Substitutions in a nanobody designed against a DUF6292 domain-containing protein

The target is a DUF6292 domain-containing protein from Pseudonocardiaceae.

Target sequence: MTVVVPLPTDQQAAVHLLHGYLTDVAAALGVGPESCTVDQDTPVSAYLALDTHLPTHPDRDLALLWDERTGWAAAVETHSGEDLIVVDHLDDPDLLPPPHRVARFVRTLHTEGPRHRDPRHHRTATTHAALARLLRRRPNPDLAPGRHAHPAGIAAAG

Starting nanobody, numbered sequentially along the chain: QVQLQESGGGLVQAGDSLRLSCAASGRTLNLDAMGWFRQAPGKEREFVAASYQIRRYADSVKGRFTISRNNAKNTVYLQMNSLKPEDTAVYYCVADSSSEIVISRRPEVYDYWGQGTQVTVSS

In silico complex, binder last:
């Protein structure tokens, strides 16, 4: 065998990159990557458990839903998991908005209440390769030239 | 008005796999949630799986069954692996219509039901 490590499939690449994006969104929302679940089957989807409740639904757990067709949505569910109720959709032309815009969506849900918006239908029939290309196009400002990652965590003071 | 047509049921042996399909037709504008219930003889209909922006599964099938969708065909699939005799049932495709509840374990939430397809798992 002349190839030691097989190349990742488009599905493996899309899922890996999506996990990275979701980790960034989770961090912006104050939860860890353990709160993220990715479903790799088509359509690719994700679930993000939050540690909070909306004032309009104080007895239901808040979560975010994402899929490759309709983007982000907010949902509440009973503690028993019997019902899932979608209360709003993020109205953003970007299927994969920067994490700070997802965090603003959640903040607006808390301060202004859900708006019960309909889903925005993004481009359909996304392949794993197409999803991976969209995820690779996301800017990463922390990789700007002249910066060096350091194993000891080089987040400069301030 | 939505019509749901299941296919793919049959008789298999324990440990085998089956793939069910459900095609939606008629007024299928943005079926938000589709899913599967099953009913064994003498038992109530029970939730199996549902797909919306996320997927949910009954505990009894987690890790063995996978729900997926082909939105271009308005089709939902149920891949059933490692089948057991207790999976024997009529499997019904379901779809939500206008409720704000998009996934539910309660059969009364769903307005649209297929005719069912029999799955029989022999030991």
């Amino acid at each position: 065998m002349t190839v030691v490590v097989p190349l990742p499939t488009d599905q493996q690449a899309a899922v890996h990159l999506l996990h990275g994006y979701l980790t960034d969104v989770a961090a912006a929302l104050g939860v860890g990557p353990e709160s993220c679940t990715v479903d790799q089957d088509t359509p690719v989807s994700a679930y993000l458990a939050l540690d909070t409740h909306l004032p309009t639904h104080p007895d239901r757990d808040l979560a975010l839903l994402w899929d490759e067709r309709t983007g982000w949505a907010a949902a509440v569910e009973t503690h028993s998991g019997e019902d899932l109720i979608v209360v709003d959709h993020l109205d953003d032309p970007d299927l994969l908005p920067p994490p700070h815009r997802v965090a603003r969506f959640v903040r607006t849900l808390h301060t202004e209440g859900p708006r019960h918006r309909d889903p925005r239908h993004h481009r359909t029939a996304t392949t794993h390769a197409a999803l991976a290309r969209l995820l690779r196009r996301r800017p990463n400002p922390d990789l700007a030239p002249g910066r060096h990652a350091h194993p000891a965590g080089i987040a400069a003071a301030g | 008005q939505v019509q749901l047509q299941e296919s793919g049921g049959g008789l298999v042996q324990a440990g085998d796999s089956l793939r069910l399909s459900c095609a939606a037709s008629g007024r299928t504008l943005n079926l938000d949630a589709m899913g599967w219930f099953r009913q064994a003889p003498g038992k109530e209909r029970e939730f199996v799986a549902a797909s919306y922006q996320i997927r949910r599964y009954a505990d009894s099938v987690k890790g063995r069954f996978t729900i997926s969708r082909n939105n271009a065909k308005n089709t939902v699939y149920l891949q059933m692996n490692s089948l057991k005799p207790e999976d024997t049932a009529v499997y019904y495709c379901v779809a939500d219509s206008s409720s704000e509840i998009v996934i539910s374990r309660r059969p009364e939430v769903y307005d649209y039901w297929g005719q069912g397809t029999q799955v029989t798992v022999s030991s």

All structures and binding effects described here are model predictions, and experiments might show otherwise.

Trial 1. Changing valine 102 to threonine in the binder's CDR3 is predicted to boost binding. Valine lies against target Leu84 and Val86 and forms a backbone hydrogen bond with Leu84, whereas threonine rests against target Ile85. Its similar shape and added hydroxyl may suit a strand that mixes hydrophobic and acidic residues, though the contacts alone do not explain the gain. This design becomes the reference, the best so far, on which the next trial is built.

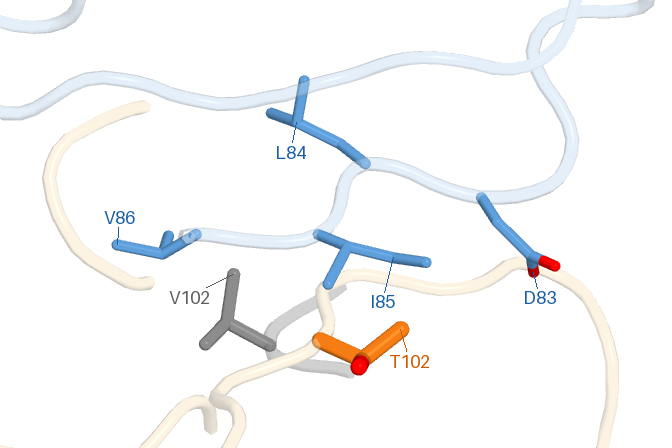
Valine 102 to threonine beside target Asp83, Leu84, Ile85 and Val86, with the old side chain gray, the new one orange and target residues blue. Each close-up shows one of several predicted models, with close polar atoms joined by dashes; the discussion ignores those that don't recur across predictions.

Trial 2. With tyrosine 52 to leucine in CDR2, predicted affinity is much lower. Tyrosine sits against target Val86 and hydrogen bonds to target His89. Leucine, shorter and without a hydroxyl, only grazes Val86, and binder Ser104 also loses its hydrogen bond to the backbone of target Glu82. The position probably needs the reach of the aromatic ring, so Tyr52 stays.

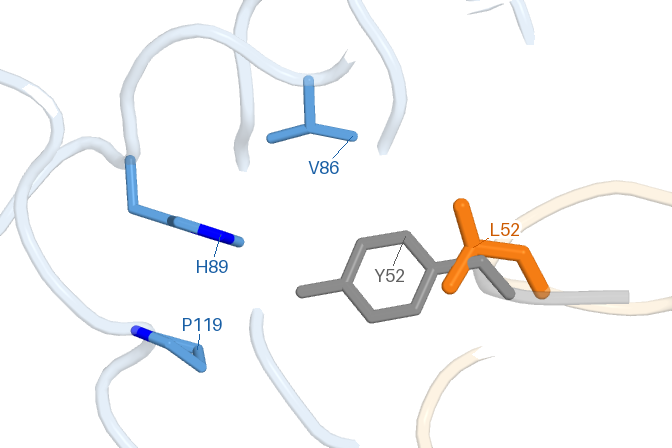
Tyrosine 52 to leucine, with target Val86, His89 and Pro119.

Trial 3. Substituting alanine 33 to valine in CDR1 gives a better predicted binder. Neither residue makes a lasting contact with the target, so the interface offers no direct explanation. The larger side chain might help support the neighboring binding loops. Val33 joins Thr102 in the reference.

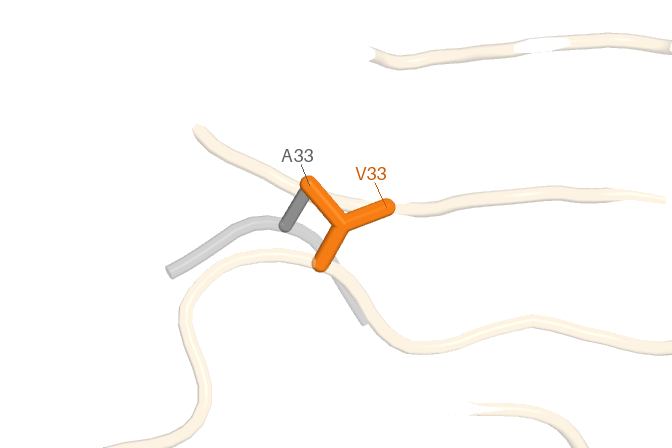
Alanine 33 to valine, with no target residue near enough to be drawn.

Trial 4. Predicted affinity decreases with arginine 106 to lysine in CDR3. Both side chains lie against target Glu82 and form a salt bridge with target Asp83. Elsewhere, however, binder Gln53, Ile54 and Thr102 lose contacts with target Asp67, Leu84 and Asp83, respectively. Charge alone seems insufficient, and arginine's broad guanidinium group may hold the loop in a better position. The reference is unchanged.

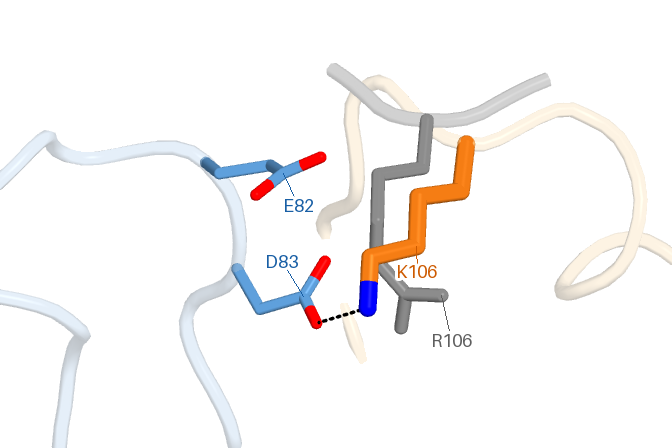
Arginine 106 to lysine, with target Glu82 and Asp83.

Trial 5. Together, isoleucine 101 to valine and arginine 105 to aspartate, both in CDR3, are predicted to diminish binding sharply. Ile101 packs against target Val86 and pairs with its backbone, while valine merely brushes target Leu84 and Ile85. Asp105 keeps arginine's contacts with target Glu82, but loses the hydrogen bond to the backbone of target Gly81 and brings a negative charge near target Asp83. Binder residues 100, 102 and 106 also lose packing. Both poorer hydrophobic fit and charge repulsion are plausible causes, and the trial cannot separate them. Neither substitution is kept.

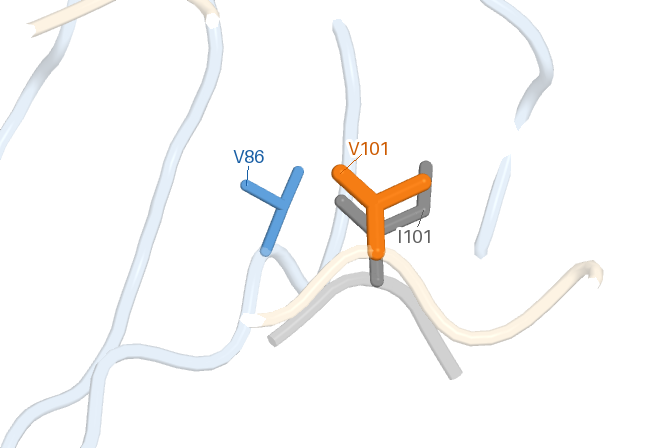
Isoleucine 101 to valine, with target Val86.

Trial 6. Predicted affinity increases when asparagine 30 to serine in CDR1 is combined with glutamine 53 to methionine in CDR2. Asn30 has no stable target contact, and serine only just reaches target Arg69. Gln53 hydrogen bonds to target Asp67, Thr70, His89 and the backbone of Gly71. Methionine gives up these bonds, keeps the main-chain bond to target Ser45, and extends the packing from Asp67 to target Leu65, Trp66 and Ala73. A flexible nonpolar chain may suit this surface, but the gain belongs to the pair, and both enter the reference.

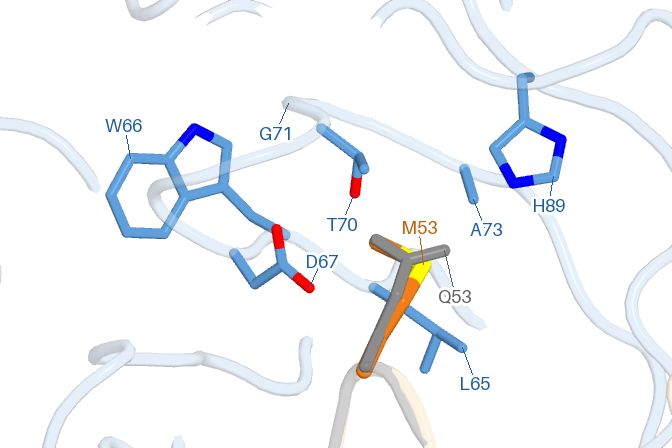
Glutamine 53 to methionine, with target Leu65, Trp66, Asp67, Thr70, Gly71, Ala73 and His89.

Trial 7. The design carrying arginine 55 to tyrosine in CDR2 is a poorer predicted binder. Like arginine, tyrosine lies against target Asp39 and hydrogen bonds to the backbone of target Pro43, but it cannot form the salt bridge with Asp39. The missing charge is the likely cost, and Arg55 is retained.

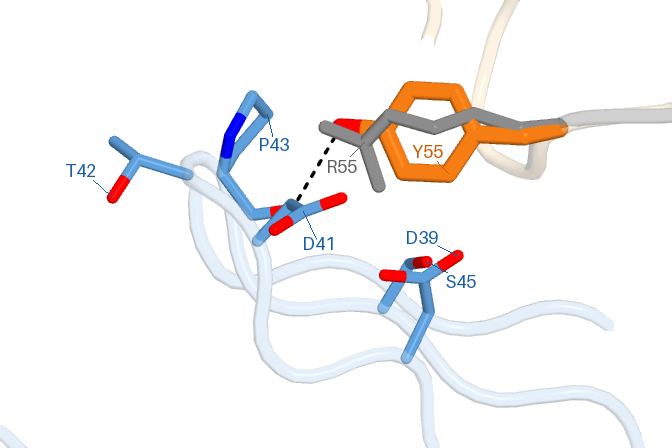
Arginine 55 to tyrosine, with target Asp39, Asp41, Thr42, Pro43 and Ser45.

Trial 8. Changing isoleucine 101 to phenylalanine is predicted to diminish binding. The packing and backbone hydrogen bond with target Val86 give way to glancing contact with target Leu84 and Ile85, and binder Ile54, Glu100 and Thr102 lose packing too. The smaller valine in trial 5 shows the same loss at Val86, which suggests that isoleucine's particular shape matters more than bulk. Ile101 remains.

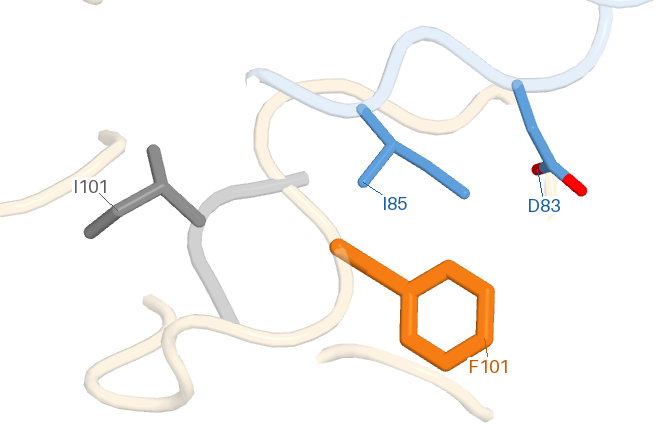
Isoleucine 101 to phenylalanine, with target Asp83 and Ile85 and the old binder laid onto the new pose.

Trial 9. Predicted affinity decreases steeply with isoleucine 103 to serine in CDR3. Serine preserves the backbone hydrogen bond with target Leu84, but not the packing against that residue. Binder Ile101, Thr102 and Arg105 also lose contacts, and new ones from binder Arg55 to target Asp41 and Arg56 to target Gly81 do not compensate. Backbone pairing here appears to need the support of a hydrophobic side chain, and serine is not adopted.

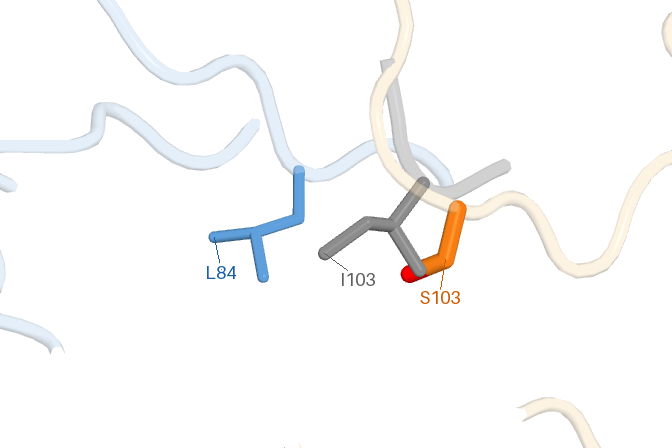
Isoleucine 103 to serine, with target Leu84.

Trial 10. For threonine 102 to aspartate, predicted affinity is lower. In the current reference, threonine rests against target Asp83. Aspartate instead hydrogen bonds to the backbones of target Leu84 and Val86 and packs against Val86. Binder Ile101 shifts toward target Asp83 and Ile85 and loses its backbone bond with Val86. The new bonds may not repay this rearrangement, or the cost of adding a negative charge near an acidic surface. Threonine, preferred to both valine and aspartate, is kept.

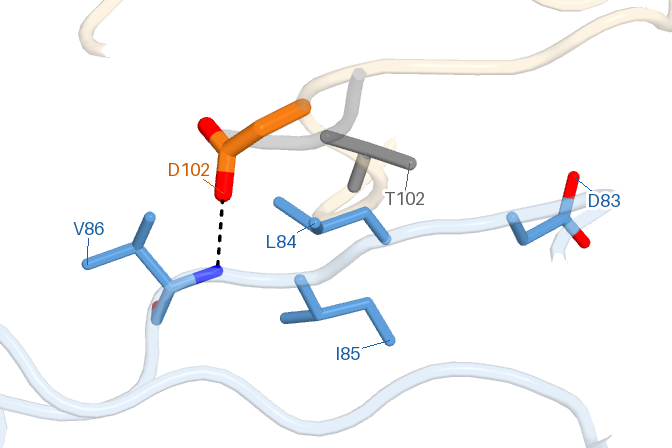
Threonine 102 to aspartate, with target Asp83, Leu84, Ile85 and Val86.

Trial 11. Substituting arginine 56 to lysine in CDR2 yields a poorer predicted binder. Lysine maintains the salt bridge with target Glu77 and adds packing against target Leu84, so the contacts do not account for the decline. As at position 106, arginine may simply pair better with a carboxylate. The reference keeps Arg56.

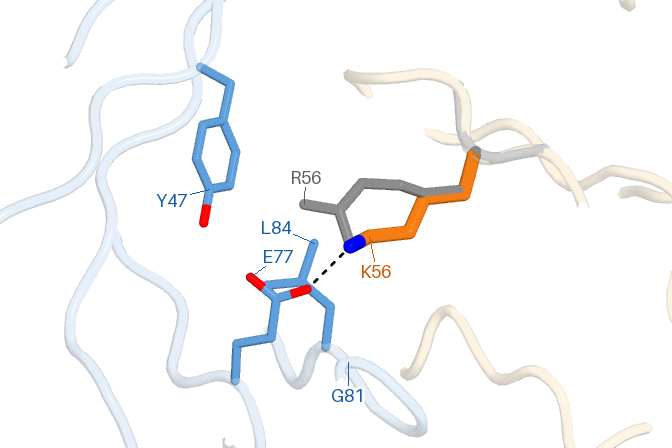
Arginine 56 to lysine, with target Tyr47, Glu77, Gly81 and Leu84.

Trial 12. With arginine 55 to methionine, predicted affinity decreases. Methionine still lies against target Asp39, but forms neither the salt bridge nor the hydrogen bond to the backbone of target Pro43. Tyrosine keeps that hydrogen bond in trial 7 and also falls short, so the positive charge is the likeliest requirement. Arg55 again stays.

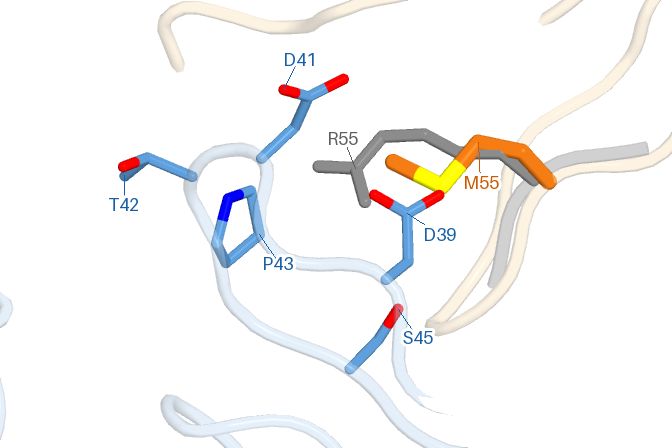
Arginine 55 to methionine, with target Asp39, Asp41, Thr42, Pro43 and Ser45.

Trial 13. Changing methionine 53 to isoleucine makes a far poorer predicted binder. Isoleucine retains the main-chain bond to target Ser45 and the packing on target Leu65, Trp66 and Asp67, but no longer reaches target Ala73. CDR3 also shifts, with binder Thr102 replacing Ile101 as the hydrogen-bond partner of target Val86. Hydrophobicity alone seems inadequate, and the site may favor a long chain without branching near the backbone, as in methionine or the original glutamine. Met53 is retained.

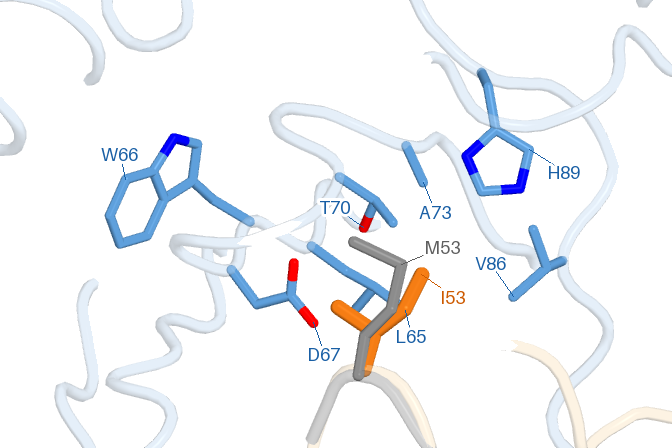
Methionine 53 to isoleucine, with target Leu65, Trp66, Asp67, Thr70, Ala73, Val86 and His89.

Trial 14. Predicted affinity is much lower with isoleucine 54 to phenylalanine in CDR2. Both residues pack against target Leu65 and Leu84. With phenylalanine, however, binder Ile101 leaves target Val86 for Asp83 and Ile85, and binder Thr102 loses its contact with Asp83. The ring may be too bulky for this spot and so displace CDR3. The substitution is dropped.

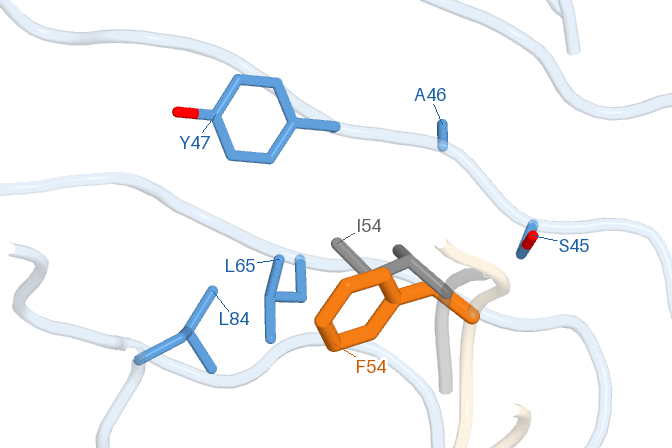
Isoleucine 54 to phenylalanine, with target Ser45, Ala46, Tyr47, Leu65 and Leu84.

Trial 15. The substitution serine 104 to histidine in CDR3 is predicted to diminish binding greatly. Histidine hydrogen bonds to target Asp83, as serine does, and also presses against it. Meanwhile binder Thr102 loses its packing on Asp83, and binder Arg106 its packing on target Glu82. The larger side chain probably crowds its neighbors, and Ser104 remains.

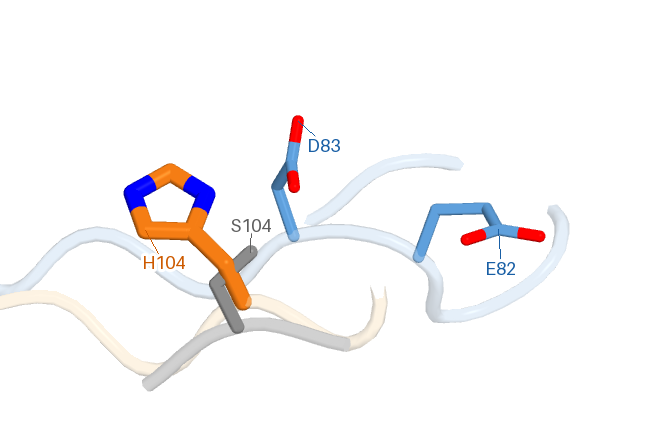
Serine 104 to histidine, with target Glu82 and Asp83.

Trial 16. Combining serine 30 to glutamate with isoleucine 54 to valine gives a poorer predicted binder. Serine's faint contact with target Arg69 disappears, and glutamate finds no steady partner despite its complementary charge. Valine still packs against target Leu65 but no longer against Leu84. Given trial 14, isoleucine may be the best-fitting size, although either substitution could cause this decline. Neither is carried forward.

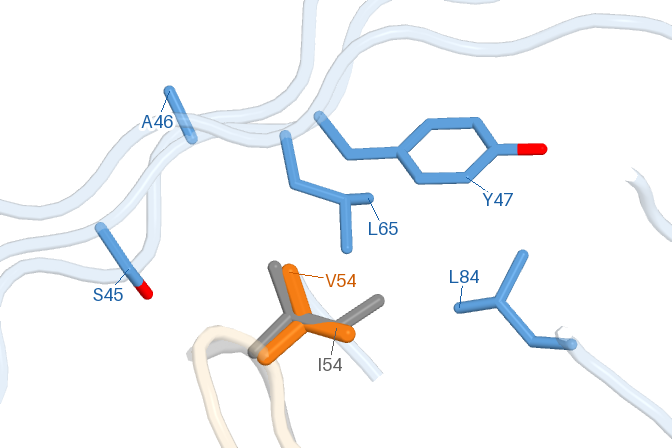
Isoleucine 54 to valine, with target Ser45, Ala46, Tyr47, Leu65 and Leu84.

The best design overall is the reference from trial 6, which carries asparagine 30 to serine, alanine 33 to valine, glutamine 53 to methionine and valine 102 to threonine. It is a far better predicted binder than the starting nanobody, and its interface is modelled with confidence.

Final sequence: QVQLQESGGGLVQAGDSLRLSCAASGRTLSLDVMGWFRQAPGKEREFVAASYMIRRYADSVKGRFTISRNNAKNTVYLQMNSLKPEDTAVYYCVADSSSEITISRRPEVYDYWGQGTQVTVSS

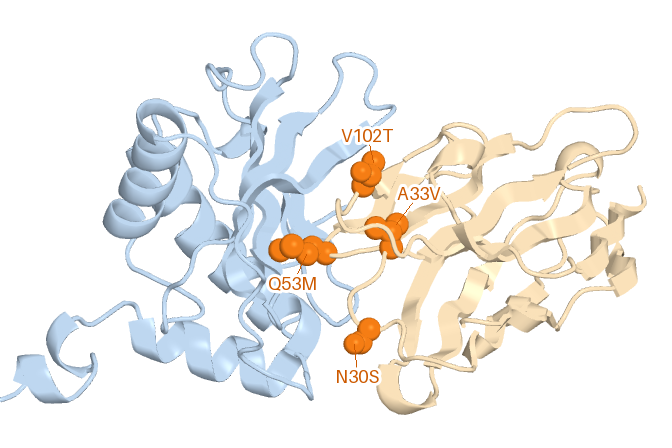
The whole final complex, with the target pale blue, the binder pale orange and side chains that differ from the start as orange spheres.

The predictions favor a binder that uses CDR2 and CDR3 to cover the target's hydrophobic strand residues and meet the acidic residues around them. In CDR2, they favor Tyr52 against target Val86, a long, flexible Met53 reaching across target Leu65 to Ala73, and a medium-sized Ile54 touching both target Leu65 and Leu84. Arginine is preferred at binder positions 55, 56 and 106, opposite target Asp39, Glu77 and Asp83, respectively.

In CDR3, the predictions favor Ile101 and Ile103, which combine backbone pairing with packing on target Val86 and Leu84. Small, neutral hydroxyl side chains suit binder positions 102 and 104 beside target Asp83, and Arg105 holds the target loop at Gly81 and Glu82. Away from the main contacts, valine is preferred to alanine at binder position 33.

The changes to avoid are bulky rings at binder positions 54, 101 and 104, shorter side chains at 52 and 103, isoleucine at 53, neutral residues at 55, lysine at 56 or 106, and aspartate at 102 and probably 105. Extra local contacts are not enough to improve predicted binding when CDR3 loses its fit along the target strand.